Reading a nanobody interface on a helix-turn-helix regulator

The target is a helix-turn-helix transcriptional regulator from Burkholderiales, and the chain used here may be just one domain of it. Proteins of this family typically bind DNA. The binder is a nanobody, a single antibody domain that meets its target mostly through three loops, CDR1 to CDR3. Residues are numbered sequentially along each chain shown.

Target sequence: MLREERKKLRNEPPKNLTAHEYAIAIEVALKREIGASRHAVKTLCKLTNASERTVQNWLAGVRGPSAVHLILLAQNFSSVRSTIMFLSGQEGQYAVGSEIIVDLLFEAIALLTQQ
Starting design: QVQLQESGGGLVQAGGSLRLSCAASGNISGIIATGWYRQAPGKERELVASIRSDGSTNYADSVKGRFTISRDNAKNTVYLQMNSLKPEDTAVYYCAARAFEYDSSTDKFTPKSDYWGQGTQVTVSS

The starting nanobody sits against a largely helical face of the target. From CDR1, Ile32 rests on the target's Glu21 and Ile24. From CDR2, Arg52 forms a salt bridge with target Glu21, while Asp54 lies against target His20. CDR3 does most of the work: Phe100 covers target Glu21, Ile24, Ala25 and Phe86; Tyr102 meets Arg32 and Ser79; Asp107 hydrogen-bonds to Ser78; Phe109 sits on Ala25, Thr83 and Phe86; and Pro111 touches Phe86. Framework residue Tyr37 reaches target Leu9.

All structures and effects described here are computed by a structure prediction model, not measured, and may not reflect real binding.

The starting design is the first template. Each mutant is compared with the template of the moment and replaces it only if predicted to bind better.

1. Mutant: D54Q and Y102T; predicted classification: affinity-reducing. In the template, Asp54 lies against target His20, and Tyr102 covers target Arg32 and Ser79 while its backbone hydrogen-bonds to Arg32. With both substitutions, the model finds no placement it trusts. Threonine is much smaller than tyrosine and has no ring, which may leave Arg32 poorly covered, but the two changes are not separated. The template stays as it was.

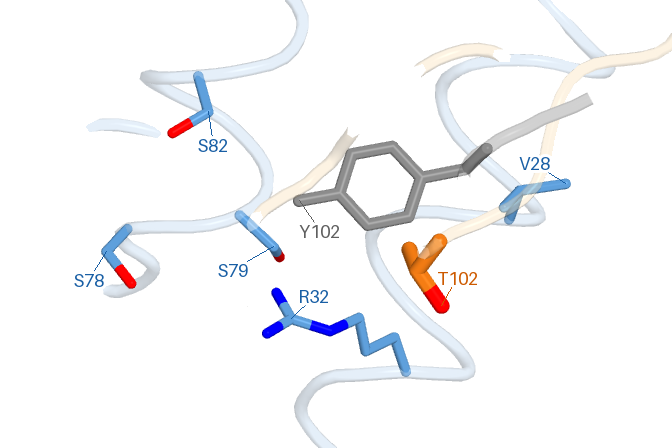
Close-up of Y102T, with the old side chain in gray, the new one in orange and target residues Val28, Arg32, Ser78, Ser79 and Ser82 in blue. Only one of the repeated predictions is pictured each time, with dashes for its possible hydrogen bonds; a bond that most other predictions lack is treated as absent in the text.

2. Introducing S29N, G30A, R52P and D54Y into the binder is predicted to lower its affinity for the target. Ser29 and Gly30 only graze the target around Ile24 and Val28, so the larger stakes are in CDR2, where Arg52 pairs with target Glu21 and Asp54 meets His20. Proline has no charge to offer Glu21, a likely cost, though four simultaneous changes hide which one matters. The starting design remains the template.

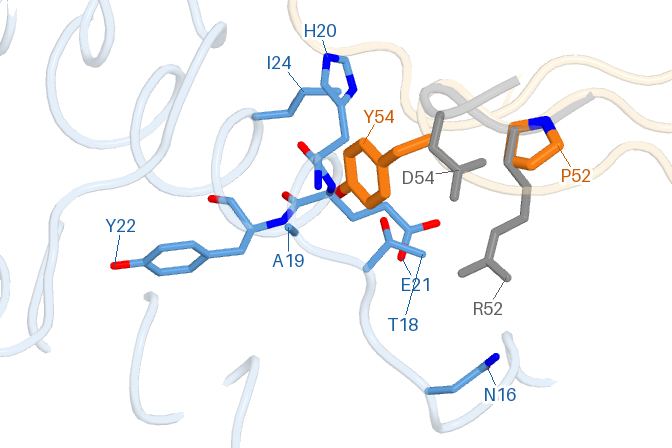
Close-up of D54Y and R52P, laid onto the earlier design's pose, with target residues including His20, Glu21 and Ile24.

3. The R52F, F100D, D107S and D114Y variant probably binds less strongly, according to the prediction. It alters the Arg52 salt bridge to target Glu21, the Phe100 contacts with Glu21, Ile24, Ala25 and Phe86, and the Asp107 hydrogen bond to Ser78; Asp114 merely brushes Leu9. Aspartate at 100 would set a negative charge among nonpolar target residues and beside acidic Glu21, a plausible problem, but not one isolated here. The template is unchanged.

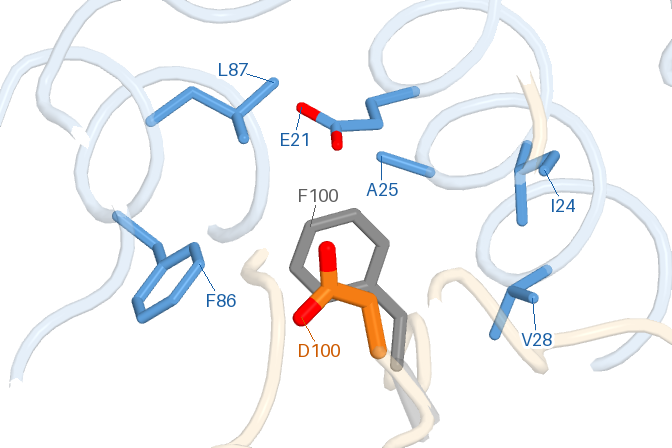
Close-up of F100D, laid onto the earlier design's pose, with target residues including Glu21, Ile24, Ala25 and Phe86.

4. In the G30A variant, the interaction with the target is predicted to be weakened. This is a lone substitution, so the effect belongs to it. Gly30, in CDR1, makes only slight contact with target Ile24 and Val28, and alanine adds just one methyl group. That small addition may be unwelcome in a tight spot, but the contacts themselves do not explain the loss. The starting design is kept.

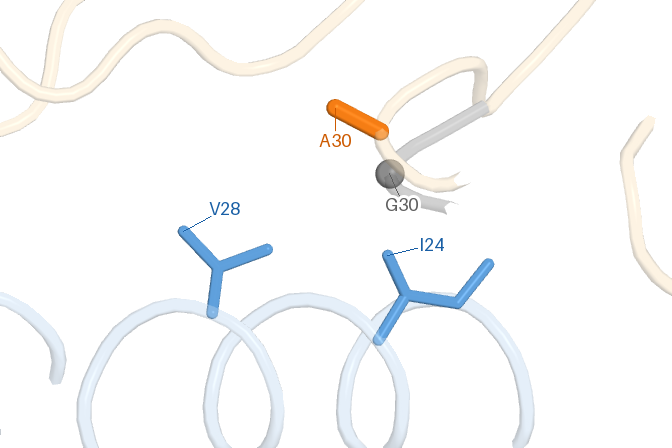
Close-up of G30A, with target residues Ile24 and Val28.

5. Following R52K and D54W, the binder–target complex shows impaired binding in the prediction. Lysine keeps the positive charge that Arg52 presents to target Glu21, so loss of charge cannot be the explanation here. At 54, a small acidic side chain facing target His20 becomes a large aromatic one, whose bulk may be hard to fit. The pair was not split, so the blame stays open, and the template does not change.

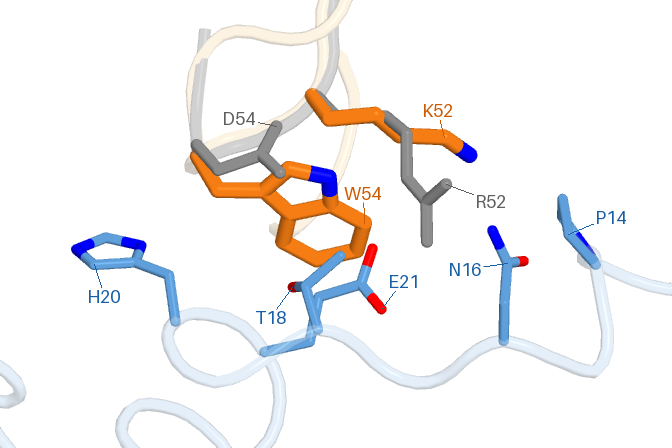
Close-up of R52K and D54W, laid onto the earlier design's pose, with target residues including His20 and Glu21.

6. The F100G variant is expected to lose affinity for the target. Phe100 is a central CDR3 contact, covering target Glu21, Ile24, Ala25 and Phe86. Glycine has no side chain to cover them, which probably accounts for the loss, as this is the only change. The starting design continues as the template.

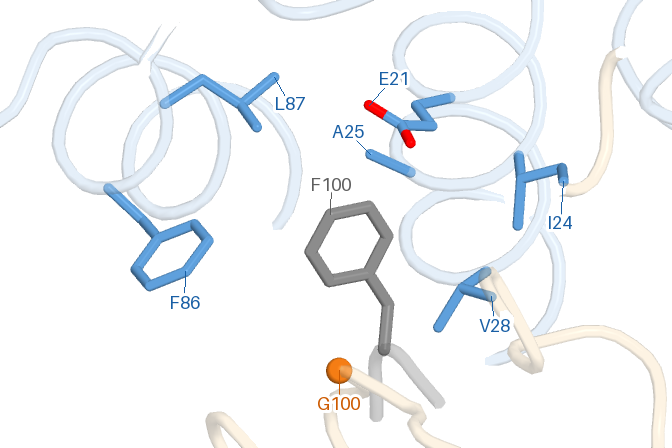
Close-up of F100G, laid onto the earlier design's pose, with target residues including Glu21, Ile24, Ala25 and Phe86.

7. Mutant: D114K; predicted classification: affinity-reducing. Asp114 sits late in CDR3 and makes only light contact with target Leu9. Yet Leu9 is flanked in sequence by Arg6, Lys7 and Arg10, so exchanging a negative side chain for a positive one may introduce repulsion. As a single substitution, it shows that a position with little direct contact can still matter in the prediction. It is not carried forward.

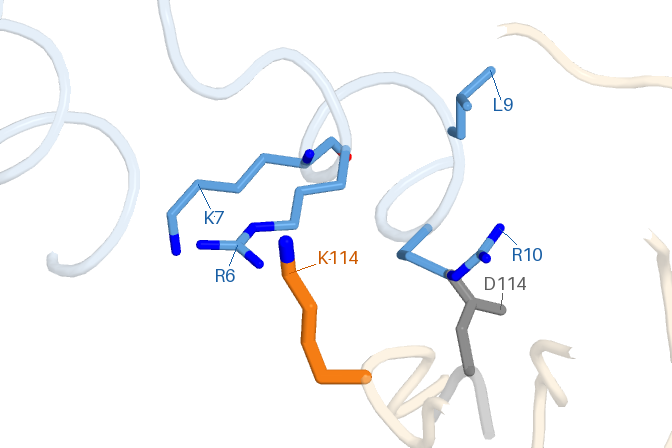
Close-up of D114K, with target residues Arg6, Lys7, Leu9 and Arg10.

8. Introducing F100P into the binder is predicted to lower its affinity for the target. Proline is nonpolar, like the phenylalanine it replaces, but smaller and without an aromatic ring. It may therefore cover too little of target Ile24, Ala25 and Phe86, which would also fit the result with glycine. The starting design is still the template.

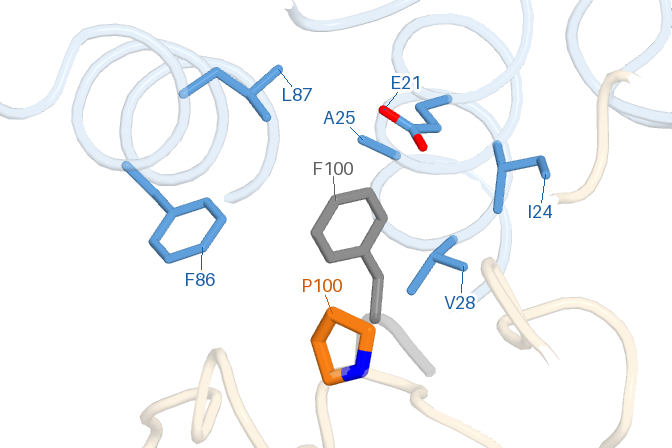
Close-up of F100P, laid onto the earlier design's pose, with target residues including Glu21, Ile24, Ala25 and Phe86.

9. The R98Y and F109M variant probably binds more strongly, according to the prediction. Arg98 only skims target Leu9, whereas Tyr98 rests on it. At 109, phenylalanine touches Ala25, Thr83 and Phe86 and makes a backbone hydrogen bond to Ser82; methionine gives up that bond and Ala25 but reaches Val28 and Ala29. Its flexible nonpolar chain may suit this patch, though the two substitutions share the credit. This mutant becomes the new template.

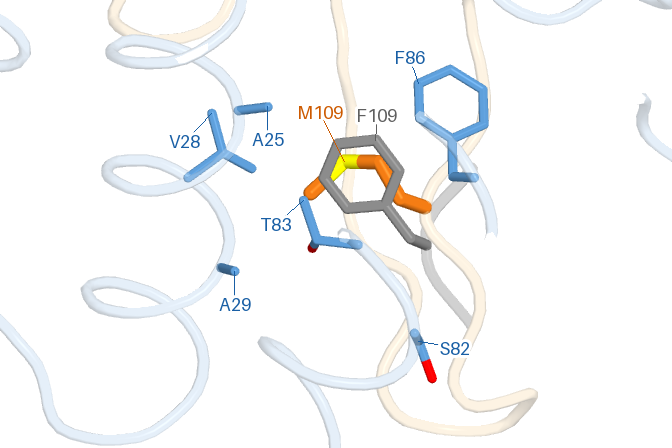
Close-up of F109M, with target residues including Ala25, Val28, Ala29, Thr83 and Phe86.

10. In the I32E variant, the interaction with the target is predicted to be greatly weakened. Ile32 in the template lies on target Glu21 and Ile24. Glutamate replaces a nonpolar side chain with a negative one, right beside the target's own negative Glu21, so repulsion and lost nonpolar contact are a likely cause. The substitution stands alone, which makes this a clear lesson for CDR1. The template with Tyr98 and Met109 is retained.

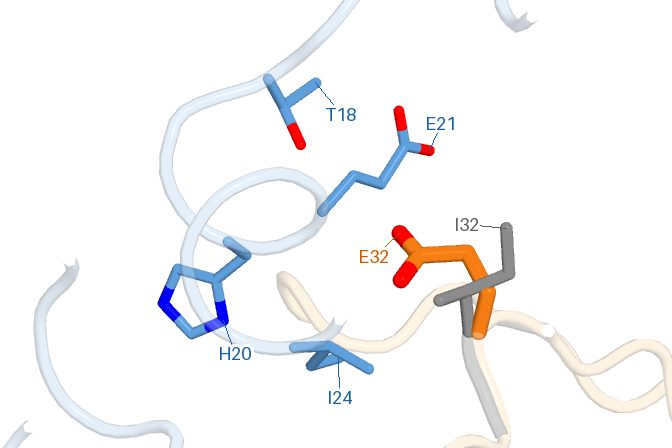
Close-up of I32E, laid onto the earlier design's pose, with target residues Thr18, His20, Glu21 and Ile24.

11. Following R52G, Y98F, M109Q and D114T, the binder–target complex shows severely impaired binding in the prediction. Glycine removes Arg52's salt bridge to target Glu21, and glutamine puts a polar group where Met109 met Val28, Ala29, Thr83 and Phe86. Either could plausibly hurt. Phenylalanine at 98 is a milder change, and Asp114 has no steady target contact in this template. No single culprit can be named, and the template holds.

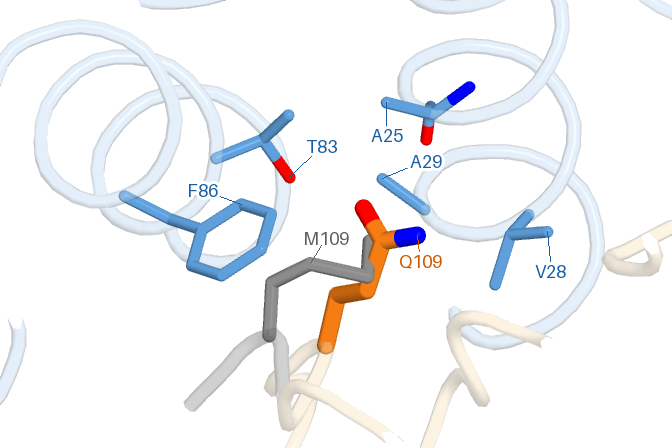
Close-up of M109Q, laid onto the earlier design's pose, with target residues Ala25, Val28, Ala29, Thr83 and Phe86.

12. The S53P and Y98K variant is expected to lose much of its affinity for the target. Ser53, in CDR2, lightly touches target His20, Glu21 and Ile24, while Tyr98 lies on Leu9. Lysine swaps an aromatic ring for a charged chain at a nonpolar contact, a reasonable suspect, but proline at 53 changes at the same time. The template is left alone.

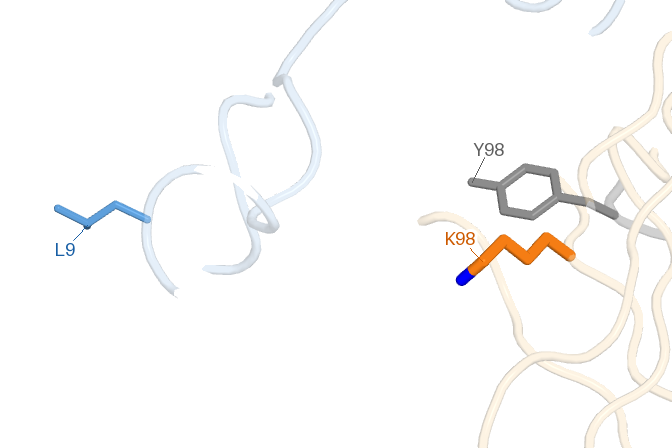
Close-up of Y98K, with target residue Leu9.

13. Mutant: S29N, I32Y, Y102V and M109V; predicted classification: strongly affinity-reducing. Three of these positions carry real contacts: Ile32 on target Glu21 and Ile24, Tyr102 on Arg32 and Ser79, and Met109 on Val28, Ala29, Thr83 and Phe86. Valine is smaller than either residue it replaces in CDR3, so lost coverage is a fair inference. The individual shares remain unknown, and the template carries on.

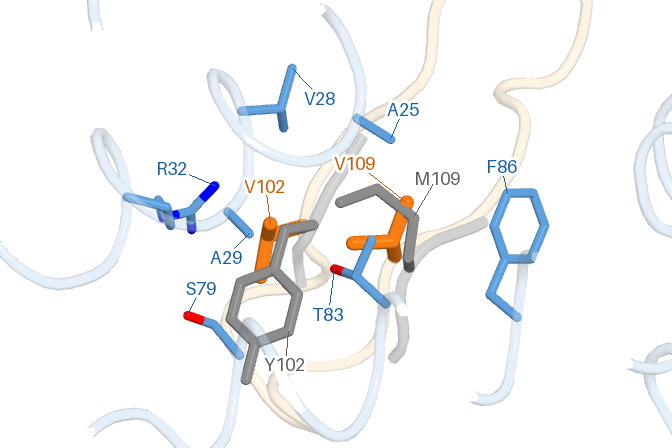
Close-up of M109V and Y102V, laid onto the earlier design's pose, with target residues including Val28, Ala29, Arg32 and Ser79.

14. Introducing P111L into the binder is predicted to raise its affinity for the target. Pro111 touches only target Phe86; Leu111 covers both Phe86 and Pro14, probably because its side chain is larger and more flexible. Elsewhere, Ile32 also reaches Pro14 and Ser53 gains a hydrogen bond to His20, while Asp54 loses its packing on His20 and Tyr98 its hold on Leu9. The gain belongs to this one substitution, which enters the template.

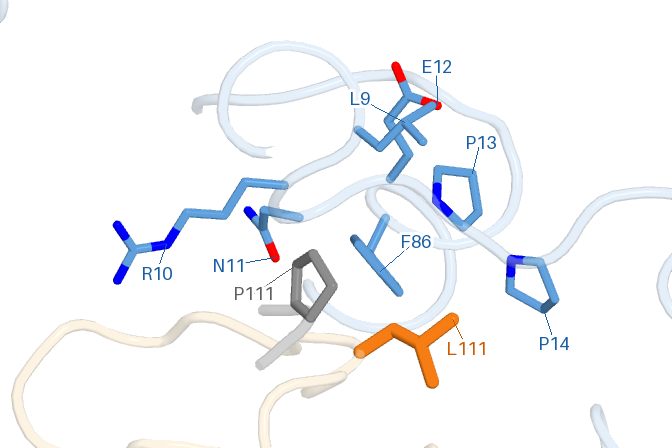
Close-up of P111L, with target residues including Asn11, Pro14 and Phe86.

15. The G35H, A99V, S104T and K112N variant probably binds more strongly, according to the prediction. Only position 104 meets the target directly: Ser104 brushes Arg32, and Thr104, with its extra methyl group, packs against it. Tyr102 also reaches Ala29, and Met109 regains Ala25. Residues 35, 99 and 112 have no steady target contact before or after, so their part is unexplained. All four substitutions join the template.

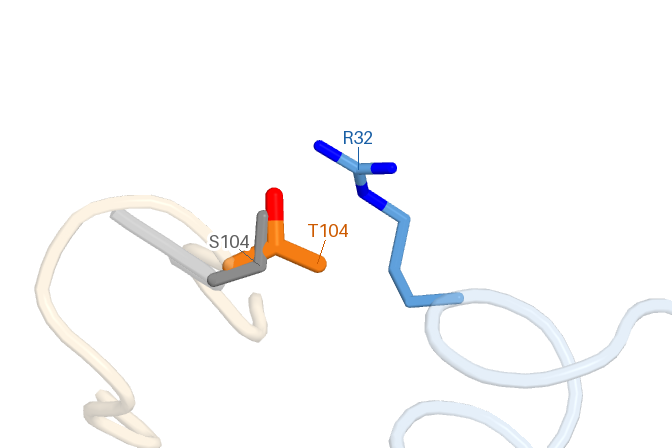
Close-up of S104T, with target residue Arg32.

16. In the G30D, D54H, F100Y and D114E variant, the interaction with the target is predicted to be greatly weakened. Phe100 now covers target Pro14, Glu21, Ile24, Ala25, Phe86 and Leu87. Tyrosine keeps the ring but adds a polar hydroxyl, which may sit badly among these mostly nonpolar neighbors. Gly30 and Asp54 make only light contacts, and Asp114 none that is steady. The cause is not isolated, and the template stands.

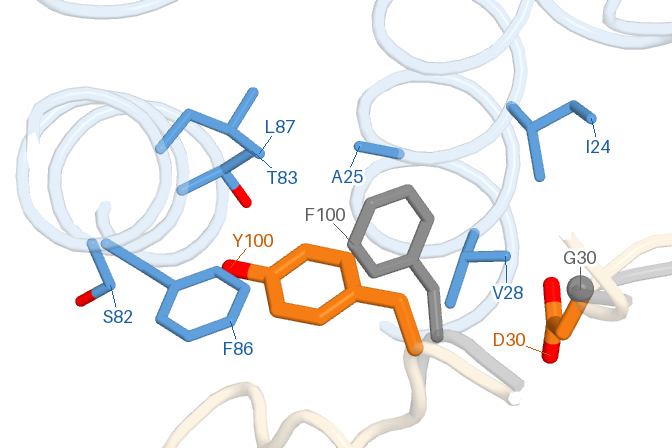
Close-up of F100Y and G30D, laid onto the earlier design's pose, with target residues including Ile24, Ala25, Val28 and Phe86.

The best design overall is therefore the template formed with G35H, A99V, S104T and K112N, which also carries R98Y, F109M and P111L.

Final design: QVQLQESGGGLVQAGGSLRLSCAASGNISGIIATHWYRQAPGKERELVASIRSDGSTNYADSVKGRFTISRDNAKNTVYLQMNSLKPEDTAVYYCAAYVFEYDTSTDKMTLNSDYWGQGTQVTVSS

It is predicted to bind far better than the starting design, although confidence in its modelled interface is only moderate.

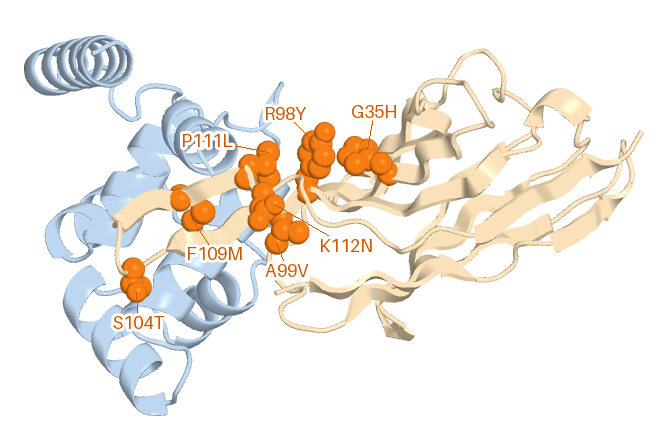
The whole final complex, with the target in pale blue, the binder in pale orange and the side chains that differ from the start shown as orange spheres.

What does this target want from a binder? The predictions favor a nonpolar core. Position 100 calls for phenylalanine over target Ile24, Ala25 and Phe86: glycine and proline each fail alone, and aspartate and tyrosine fail in company. Position 32 favors isoleucine and should not be made acidic beside target Glu21. Leucine at 111 is the clearest gain, reaching Pro14 and Phe86. Methionine at 109 looks suitable, though it arrived with Tyr98; glutamine and valine there appear only in losing groups.

Around that core, polar partners matter. Arg52 pairs with target Glu21 and hydrogen-bonds to the backbone of Lys15 and Asn16. Every replacement tried there accompanies a loss, but never alone. Ser53 bonds to His20, Asp107 to Ser78 and Ser82, and Lys108 pairs with Glu91. Tyr102 and Thr104 cover Arg32, and keeping tyrosine at 102 is the safer choice.

Finally, the predictions advise against alanine at Gly30 and lysine at Asp114, even though both positions touch the target only lightly.